# Fitting a Minibinder to a Helical Photorhabdus Protein

A surface that mixes oily and charged side chains poses a double problem: a binder must cover the hydrocarbon closely without stranding the charges away from water or a partner. Here, leucines, isoleucines and phenylalanines lie among glutamates and lysines on a largely helical site. The target is a protein, or possibly one domain of a protein, encoded in genome segment 10/17 of Photorhabdus luminescens subsp. laumondii TTO1.

Target sequence: MNPYAVYDEIEEKRLEDEHYREIILEQQGMDAEIIYNKLPELAGIFSIETNKLFGELLTENDEAAELVNSLLYELSLMKVKMEDI

Starting binder, 93 residues: MEEKVKKFLEFLKEFFGEEPKNRPFEKILIYIFKIFQVVAAGAKDKEIEEKEEEEVKEALDKEEEEASEDFKKIIRLLKKLLKKLVEKVKEKQ

Folding the sequences together gives this model.
């Protein structure tokens, strides 16, 4: 067994994993854009007071925004896995 | 109310690209809606029902026990989101 072949396999897999993560991040950006474009429809689902509350919660709190971003990332990862890229 | 639920579920189906055939995935969408309902009810009634919040949390805890590792990550995020949003609603009251 060639020890240098093992190193090449590890590095190749690392590069593939990095590329896969890049695809997920692109998907996350596209998903976030779809959500932002749908905000007017979401406003129709909830009352004016409720929509104002959600806007304030996400704008005023970095921790809440980070949780939403993490959720979008994990949902995008699941979506990519189900689409069998 | 039921029409609004239907529109929200249609939005989430559009987000994922197709109708989910996997029950855990469908449950995730339902729990997202339930979290927003608890928060919205709290804002409207000026008090979040502790029983309603606890019921959602307990349901998420049970789903986490049975879920695959990928779904566990999502369920943990949903629990954190529920807690953070409830905290912020209570601060504004």
């Amino acid at each position: 067994m060639n020890p240098y072949a093992v190193y090449d396999e590890i590095e190749e897999k690392r590069l593939e994993d990095e590329h896969y993560r890049e695809i997920i991040l692109e998907q996350q950006g596209m998903d976030a854009e779809i959500i932002y474009n749908k905000l007017p429809e979401l406003a129709g689902i909830f009352s004016i007071e409720t929509n104002k509350l959600f806007g304030e919660l996400l704008t005023e709190n970095d921790e809440a925004a980070e949780l939403v971003n993490s959720l979008l990332y994990e949902l995008s990862l699941m979506k990519v896995k189900m689409e069998d890229i | 109310m039921e029409e609004k639920v239907k529109k929200f579920l249609e939005f989430l189906k559009e987000f994922f690209g197709e109708e989910p055939k996997n029950r855990p995935f469908e449950k995730i969408l339902i729990y997202i809606f339930k979290i927003f309902q608890v928060v919205a009810a709290g804002a409207k009634d000026k008090e979040i029902e502790e029983k309603e919040e606890e019921e959602v949390k307990e349901a998420l805890d049970k789903e986490e026990e049975e879920a695959s590792e990928d779904f566990k990550k999502i369920i943990r995020l949903l629990k954190k989101l529920l807690k953070k949003l409830v905290e912020k609603v209570k601060e504004k009251q």

All structures and binding outcomes here are computed, and none is measured. Each trial alters the parent sequence, the best design so far. Substitutions always refer to the binder.

## Trial 1: K80V and V89E

With K80V and V89E, both in helix 4, predicted binding is weaker. In the parent, Lys80 rests against target Leu67, and Val89 grazes target Leu53 and Leu57. A charge beside those leucines could be costly, but the variant cannot be placed reliably on the target, so the cause is uncertain.

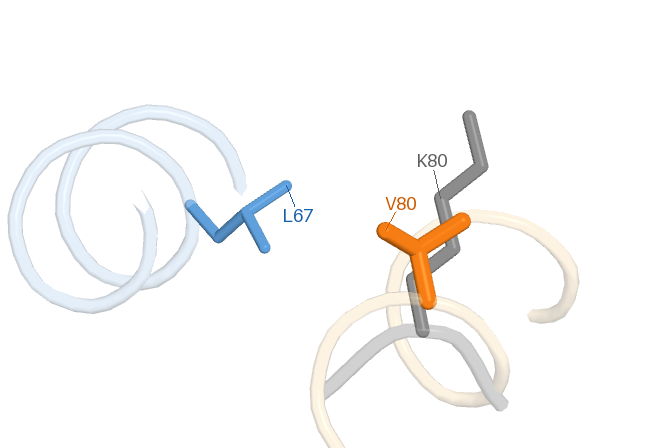
K80V near target Leu67, with the old side chain gray, the new one orange and target residues blue. Only one of the repeated predictions is pictured each time, with dashes for its possible hydrogen bonds; the description keeps to bonds found in a majority of the models.

## Trial 2: F8Y and F36W

The pair F8Y and F36W is predicted to be neutral. In helix 1, Tyr8 only brushes target Leu42 and Ile45, which Phe8 packs against. In helix 2, Trp36 keeps the contacts with target Phe46 and Phe54. Both aromatic exchanges appear tolerable together, but the parent stays.

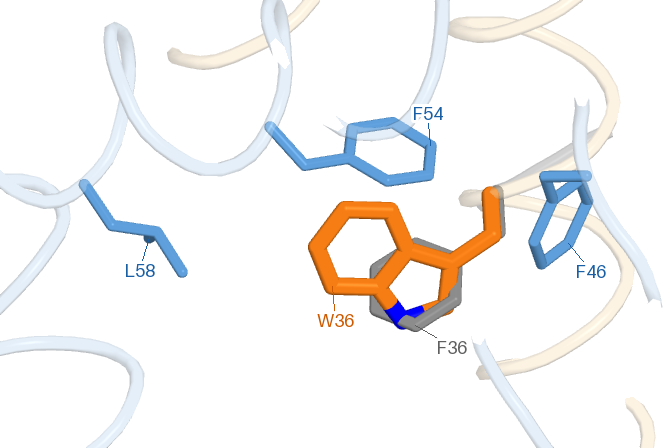
F36W with target Phe46, Phe54 and Leu58.

## Trial 3: F36I and K92R

Combining F36I with K92R increases predicted affinity. Ile36 still meets target Phe46 and Phe54, so that contact needs no ring. Arg92, in helix 4, keeps the lysine's packing on target Leu53 and its salt bridge to Glu56, though not the bridge to Glu60. Binder Ile74 gains target Met78. The contacts do not clearly explain the gain, and both substitutions enter the parent sequence.

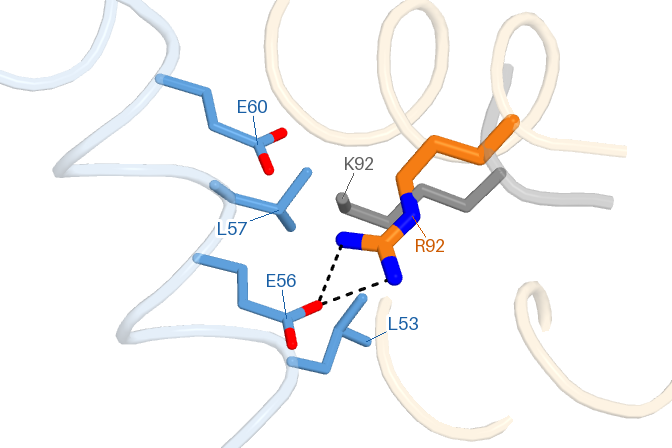
K92R with target Leu53, Glu56, Leu57 and Glu60.

## Trial 4: E14Q and A40I

Computed binding goes down with E14Q and A40I. Neutral Gln14, in helix 1, escapes the like charge of target Glu41 but forfeits the salt bridge and packing with target Lys38. Ile40, in helix 2, adds target Phe46 to the alanine's contact with Thr50. The lost ion pair may outweigh this packing, or the larger side chain may fit awkwardly.

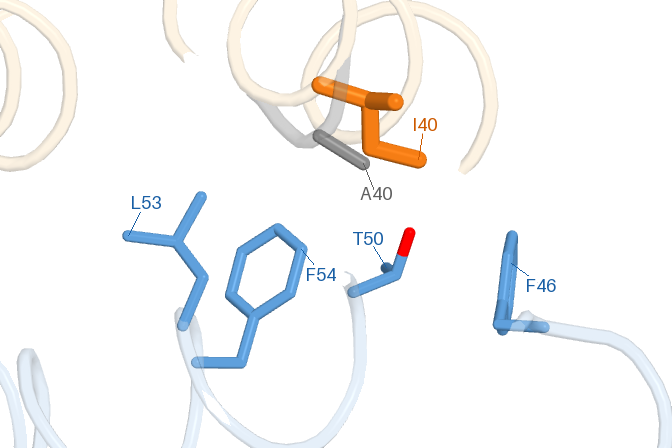
A40I with target Phe46, Thr50, Leu53 and Phe54.

## Trial 5: L77M and L81F

Together, L77M and L81F in helix 4 are predicted to destabilize the complex. Met77 holds target Ser70 and Leu71 but releases Glu74. Phe81 keeps target Val68 and trades Leu67 for Phe54, which binder Val39 then loses. The ring may displace existing packing more than add to it.

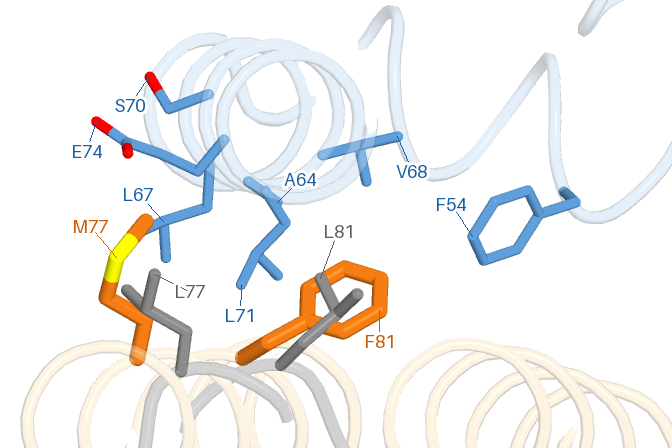
L77M and L81F with target Phe54, Leu67, Val68, Ser70, Leu71 and Glu74.

## Trial 6: F8H and L85I

Predicted affinity decreases with F8H and L85I. His8 retains target Ile45 and touches Phe46 but leaves Leu42. In helix 4, Ile85 only skims target Phe54 and Leu57, whereas Leu85 sits against Leu57. A more polar ring and a side chain branched nearer the backbone could each cover this oily surface less well.

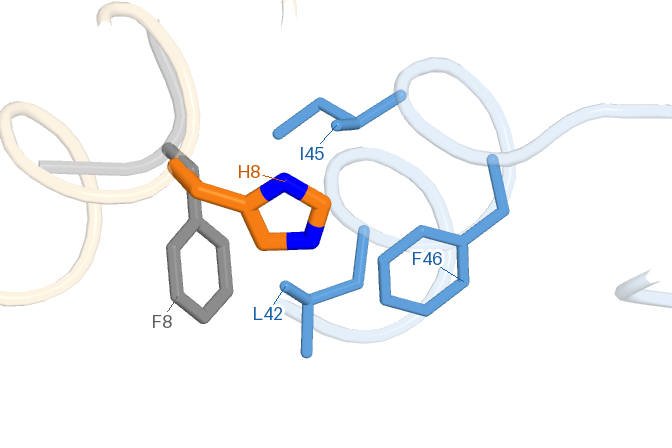
F8H with target Leu42, Ile45 and Phe46.

## Trial 7: F11E and F16Q

The helix 1 substitutions F11E and F16Q are predicted to be deleterious. Phe11 lies against target Ile35 and Lys38, and Phe16 against target Lys79; neither replacement keeps a steady contact. Binder Glu14 also loses its bridge to target Lys38. These polar side chains probably favor water over the hydrocarbon of the target's isoleucine and lysine stems.

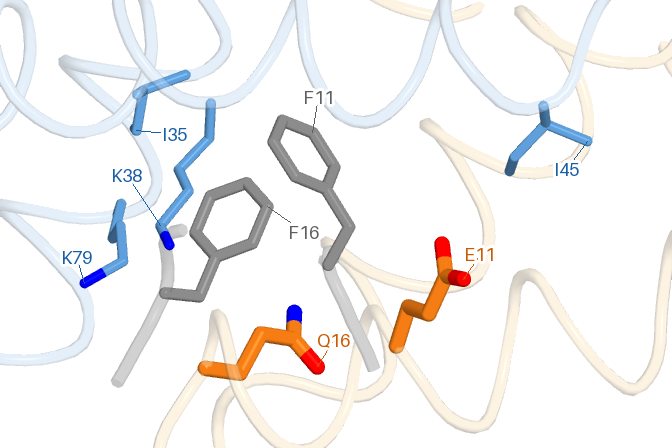
F11E and F16Q with target Ile35, Lys38, Ile45 and Lys79.

## Trial 8: L29I and F71V

L29I with F71V gives weaker predicted binding. Position 29, in helix 2, has no lasting target contact in either form. In helix 4, Val71 scarcely reaches target Met78, against which Phe71 packs. Lost coverage of the methionine is plausible, although Ile29 could disturb the binder's own packing.

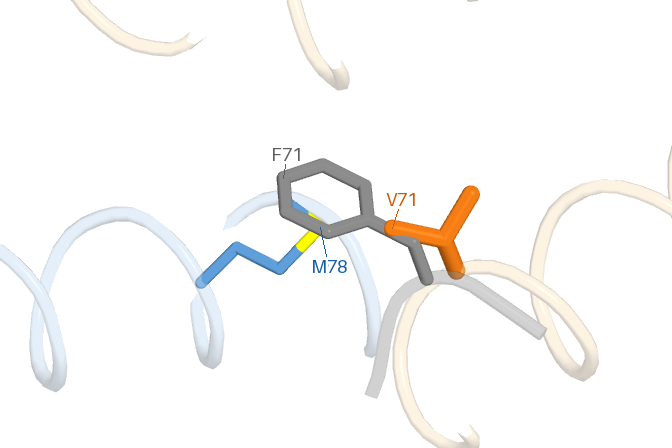
F71V with target Met78.

## Trial 9: F71I and K80M

When F71I accompanies K80M, computed binding goes down. Ile71 still touches target Met78, and Met80 still touches target Leu67, while binder Phe25 loses target Leu75. Such similar contacts explain little, though isoleucine may offer the methionine a poorer surface than a flat ring does.

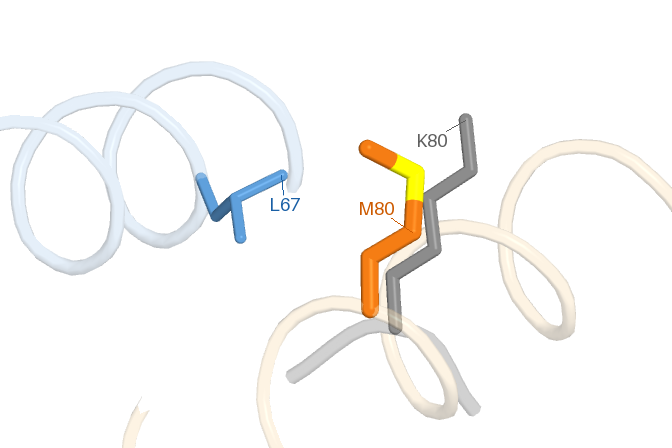
K80M with target Leu67.

## Trial 10: R92K

The reversion R92K decreases predicted affinity. Lys92 preserves the salt bridge to target Glu56 but no longer packs on Leu53, and binder Leu81 loses target Leu67. This lone substitution shows that arginine is favored in this parent, perhaps because its longer side chain serves the charge and the leucine at once.

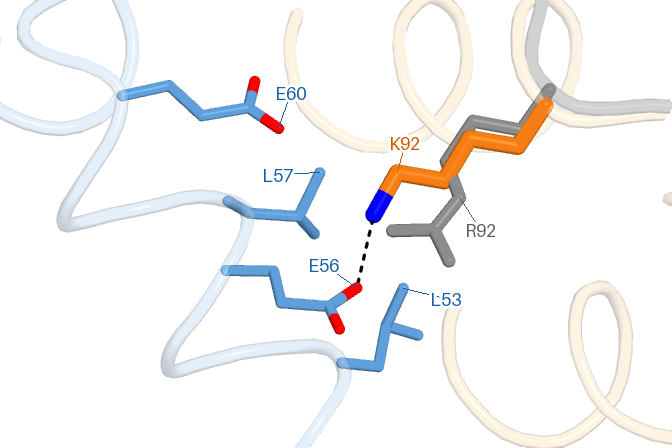
R92K with target Leu53, Glu56, Leu57 and Glu60.

## Trial 11: F71W

On its own, F71W is predicted to stabilize the complex. Trp71 packs against target Met78, as Phe71 does. Elsewhere, binder Phe16 gains target Leu75, while binder Phe11 and Ala40 lose target Ile35 and Thr50, respectively. A broad indole probably suits the polarizable methionine, consistent with the valine and isoleucine trials. Trp71 joins the parent sequence.

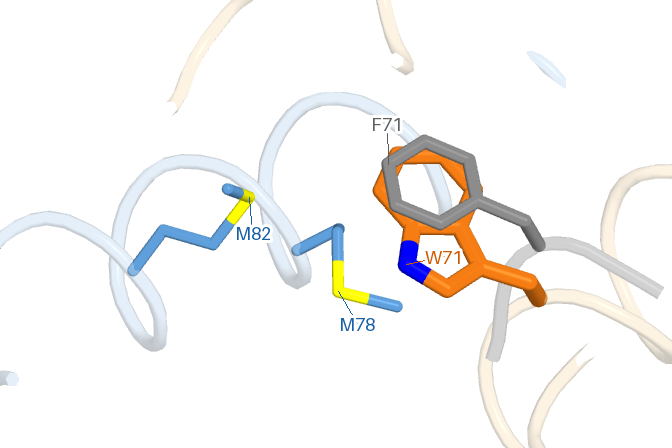
F71W with target Met78 and Met82.

## Trial 12: F11V and K88L

Predicted binding is much stronger with F11V and K88L. Val11 keeps target Lys38 and Leu42 and adds Glu41. Neighboring binder residues make new contacts too: Leu12 with target Leu42, Glu14 with Ile34, and Phe15 with Leu75. In helix 4, Leu88 adds target Leu57 to the lysine's contact with Asn61. The smaller valine may let helix 1 settle closer while the leucine extends the nonpolar interface. Their shares cannot be separated, and both are carried forward.

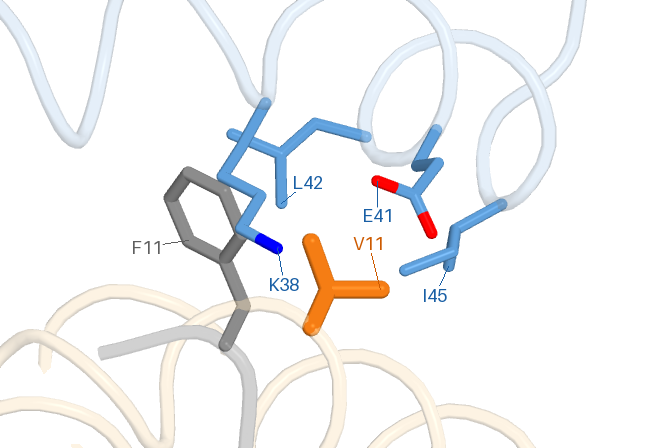
F11V with target Lys38, Glu41, Leu42 and Ile45.

## Trial 13: P20K and F25Y

P20K and F25Y, in helix 2, leave computed binding essentially unchanged. Neither Pro20 nor Lys20 engages the target steadily. Tyr25 gains a hydrogen bond to the backbone of target Lys79 and keeps Leu75 and Met82, but gives up packing on Met78 and Lys79. These effects may cancel, and the parent is retained.

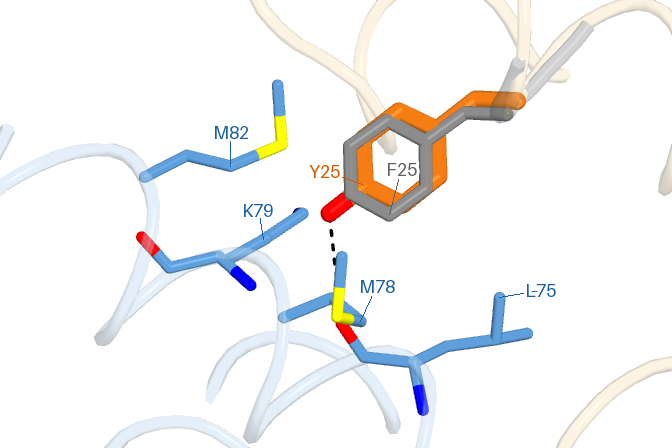
F25Y with target Leu75, Met78, Lys79 and Met82.

## Trial 14: F8L and A43R

Predicted affinity decreases sharply with F8L and A43R. Phe8 now spans target Leu42, Ile45 and Phe46, whereas Leu8 reaches only Ile45. In helix 2, Ala43 just grazes target Leu53; Arg43 packs on it and on Glu49, hydrogen bonding to the latter's backbone. Losing the ring's coverage is a plausible cost, though the bulky arginine may also contribute.

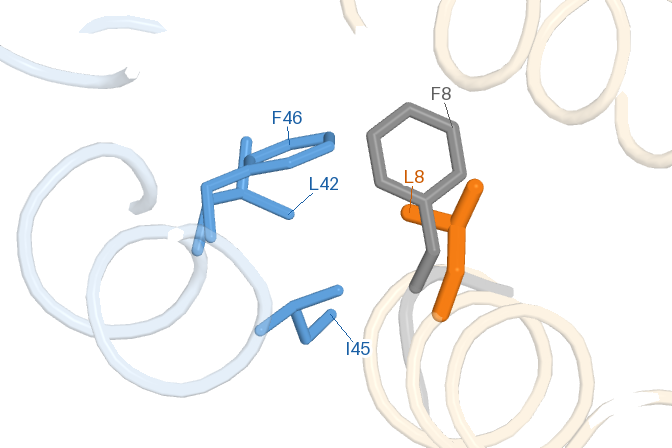
F8L with target Leu42, Ile45 and Phe46.

## Trial 15: F8H and E14D

F8H paired with E14D is predicted to be strongly deleterious. His8 again misses target Leu42, and the shorter Asp14 loses target Ile34. Binder Lys7, Val11 and Leu12 also shed contacts, which suggests that helix 1 loosens broadly.

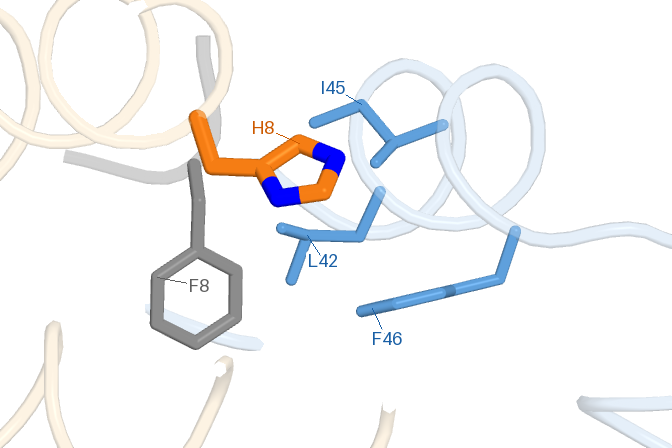
F8H with target Leu42, Ile45 and Phe46.

## Trial 16: I36K and K84R

Computed binding goes down steeply with I36K and K84R. Lys36 hydrogen bonds to target Asn51 but brings a charge against Phe46 and Phe54, where shedding water is probably expensive. In helix 4, Arg84 keeps target Ala64 and the salt bridge to Glu63, and hydrogen bonds to Asn61, but loses Leu67. Binder Phe8 also slips from target Leu42 and Phe46.

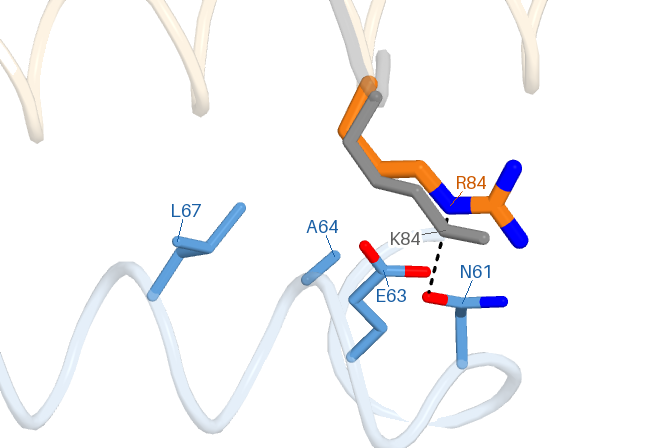
K84R with target Asn61, Glu63, Ala64 and Leu67.

## Trial 17: F25Y and L78I

The combination of F25Y and L78I is predicted to be neutral. Tyr25 preserves the phenylalanine's packing and hydrogen bonds to the backbone of target Leu75 and Lys79. Ile78, in helix 4, meets target Leu71 as Leu78 does, but binder Ile32 loses that contact. The new bonds may only repay the hydroxyl's lost hydration, and the parent stands.

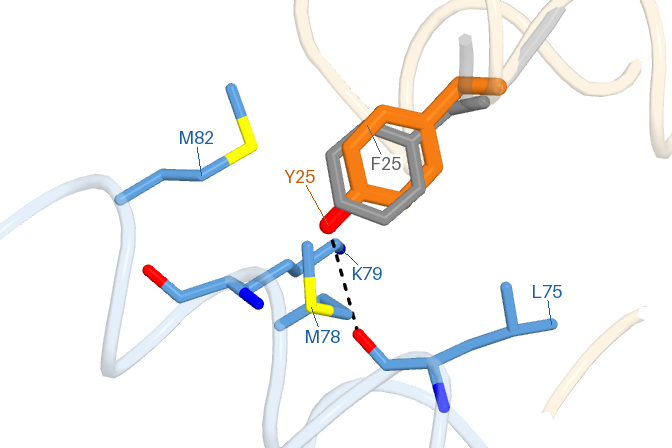
F25Y with target Leu75, Met78, Lys79 and Met82.

## Trial 18: K73Y and L81W

K73Y and L81W, both in helix 4, are predicted to destabilize the complex greatly. Tyr73 touches target Glu74 but cannot replace the lysine's salt bridge. Trp81 adds target Leu71 to Leu67 and Val68, yet binder Val11, Leu12 and Phe15 lose contacts. As with Phe81, extra bulk here may unsettle packing elsewhere.

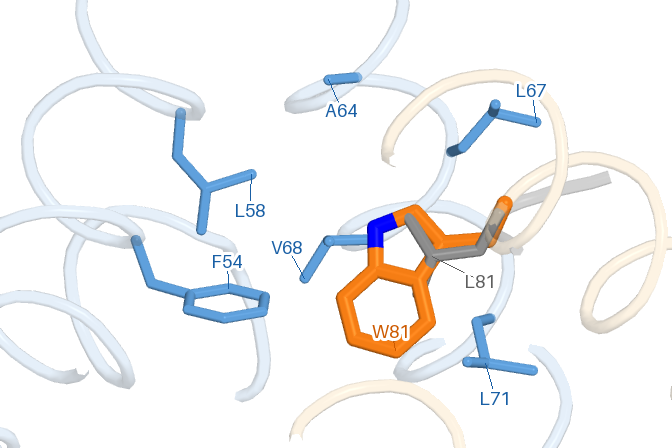
L81W with target Phe54, Leu58, Leu67, Val68 and Leu71.

## Trial 19: F16L and F25Y

With F16L and F25Y, predicted affinity increases. Neither Phe16 nor Leu16 holds a steady target contact. Tyr25 packs on target Leu75, Met78 and Lys79, loses Met82, and hydrogen bonds to the backbone of Met78 and Lys79. Because F25Y is predicted to be neutral in its earlier pairings, Leu16 may help indirectly, but it is never tested alone. Both substitutions are kept.

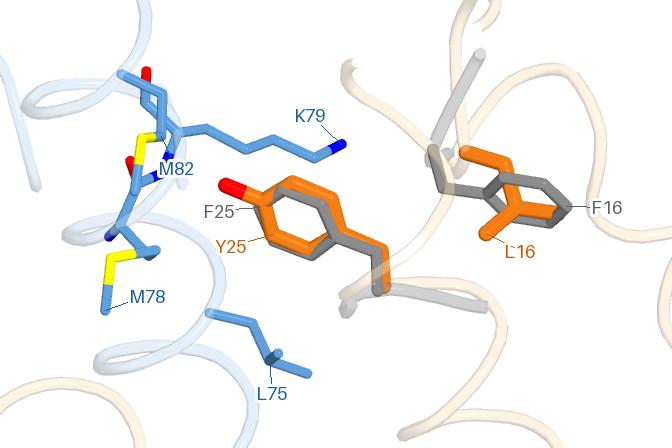
F25Y and F16L with target Leu75, Met78, Lys79 and Met82.

## The final design

The best design carries F11V, F16L, F25Y, F36I, F71W, K88L and K92R. Its interface is modelled with confidence, and its predicted binding is much stronger than that of the starting binder.

Final sequence: MEEKVKKFLEVLKEFLGEEPKNRPYEKILIYIFKIIQVVAAGAKDKEIEEKEEEEVKEALDKEEEEASEDWKKIIRLLKKLLKKLVELVKERQ

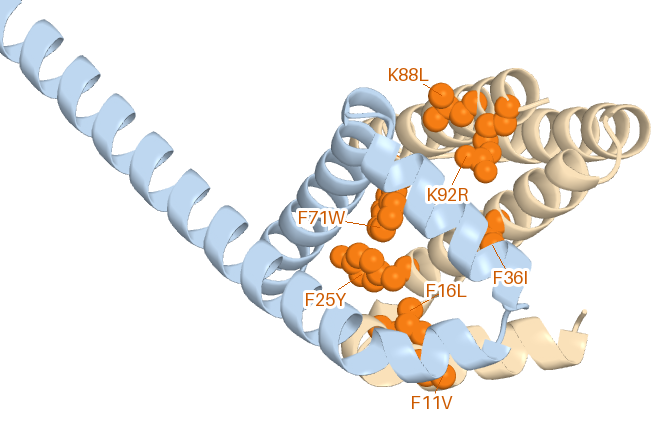
The final complex, with the target pale blue, the binder pale orange and side chains that differ from the start as orange spheres.

## What the target wants

The predictions favor continuous nonpolar coverage, with side chains sized to each site. In binder helix 1, Phe8 spans target Leu42, Ile45 and Phe46, compact Val11 meets Lys38 and Leu42, and Phe15 reaches Ile35 and Leu75. In helix 2, hydrophobic Ile36 covers target Phe46 and Phe54, while aromatic Tyr25 combines packing with backbone hydrogen bonds near target Lys79. In helix 4, target Met78 favors the large ring of Trp71, and the leucines at 77, 78, 81, 85 and 88 line a stretch that includes target Leu57, Val68 and Leu71.

Long, positive side chains suit the acidic sites: binder Lys84 pairs with target Glu63, and Arg92 with target Glu56 and Glu60, while both also pack on leucines. Only Trp71 and Arg92 are supported by single substitutions; the other preferences rest on paired changes or modelled contacts.

With that caveat, the predictions argue against histidine or leucine at binder position 8, charge at 11 or 36, aliphatic replacements at 71 and aromatic bulk at 81. They also favor keeping Glu14 and Lys80, and they discourage trading nonpolar fit for an extra hydrogen bond.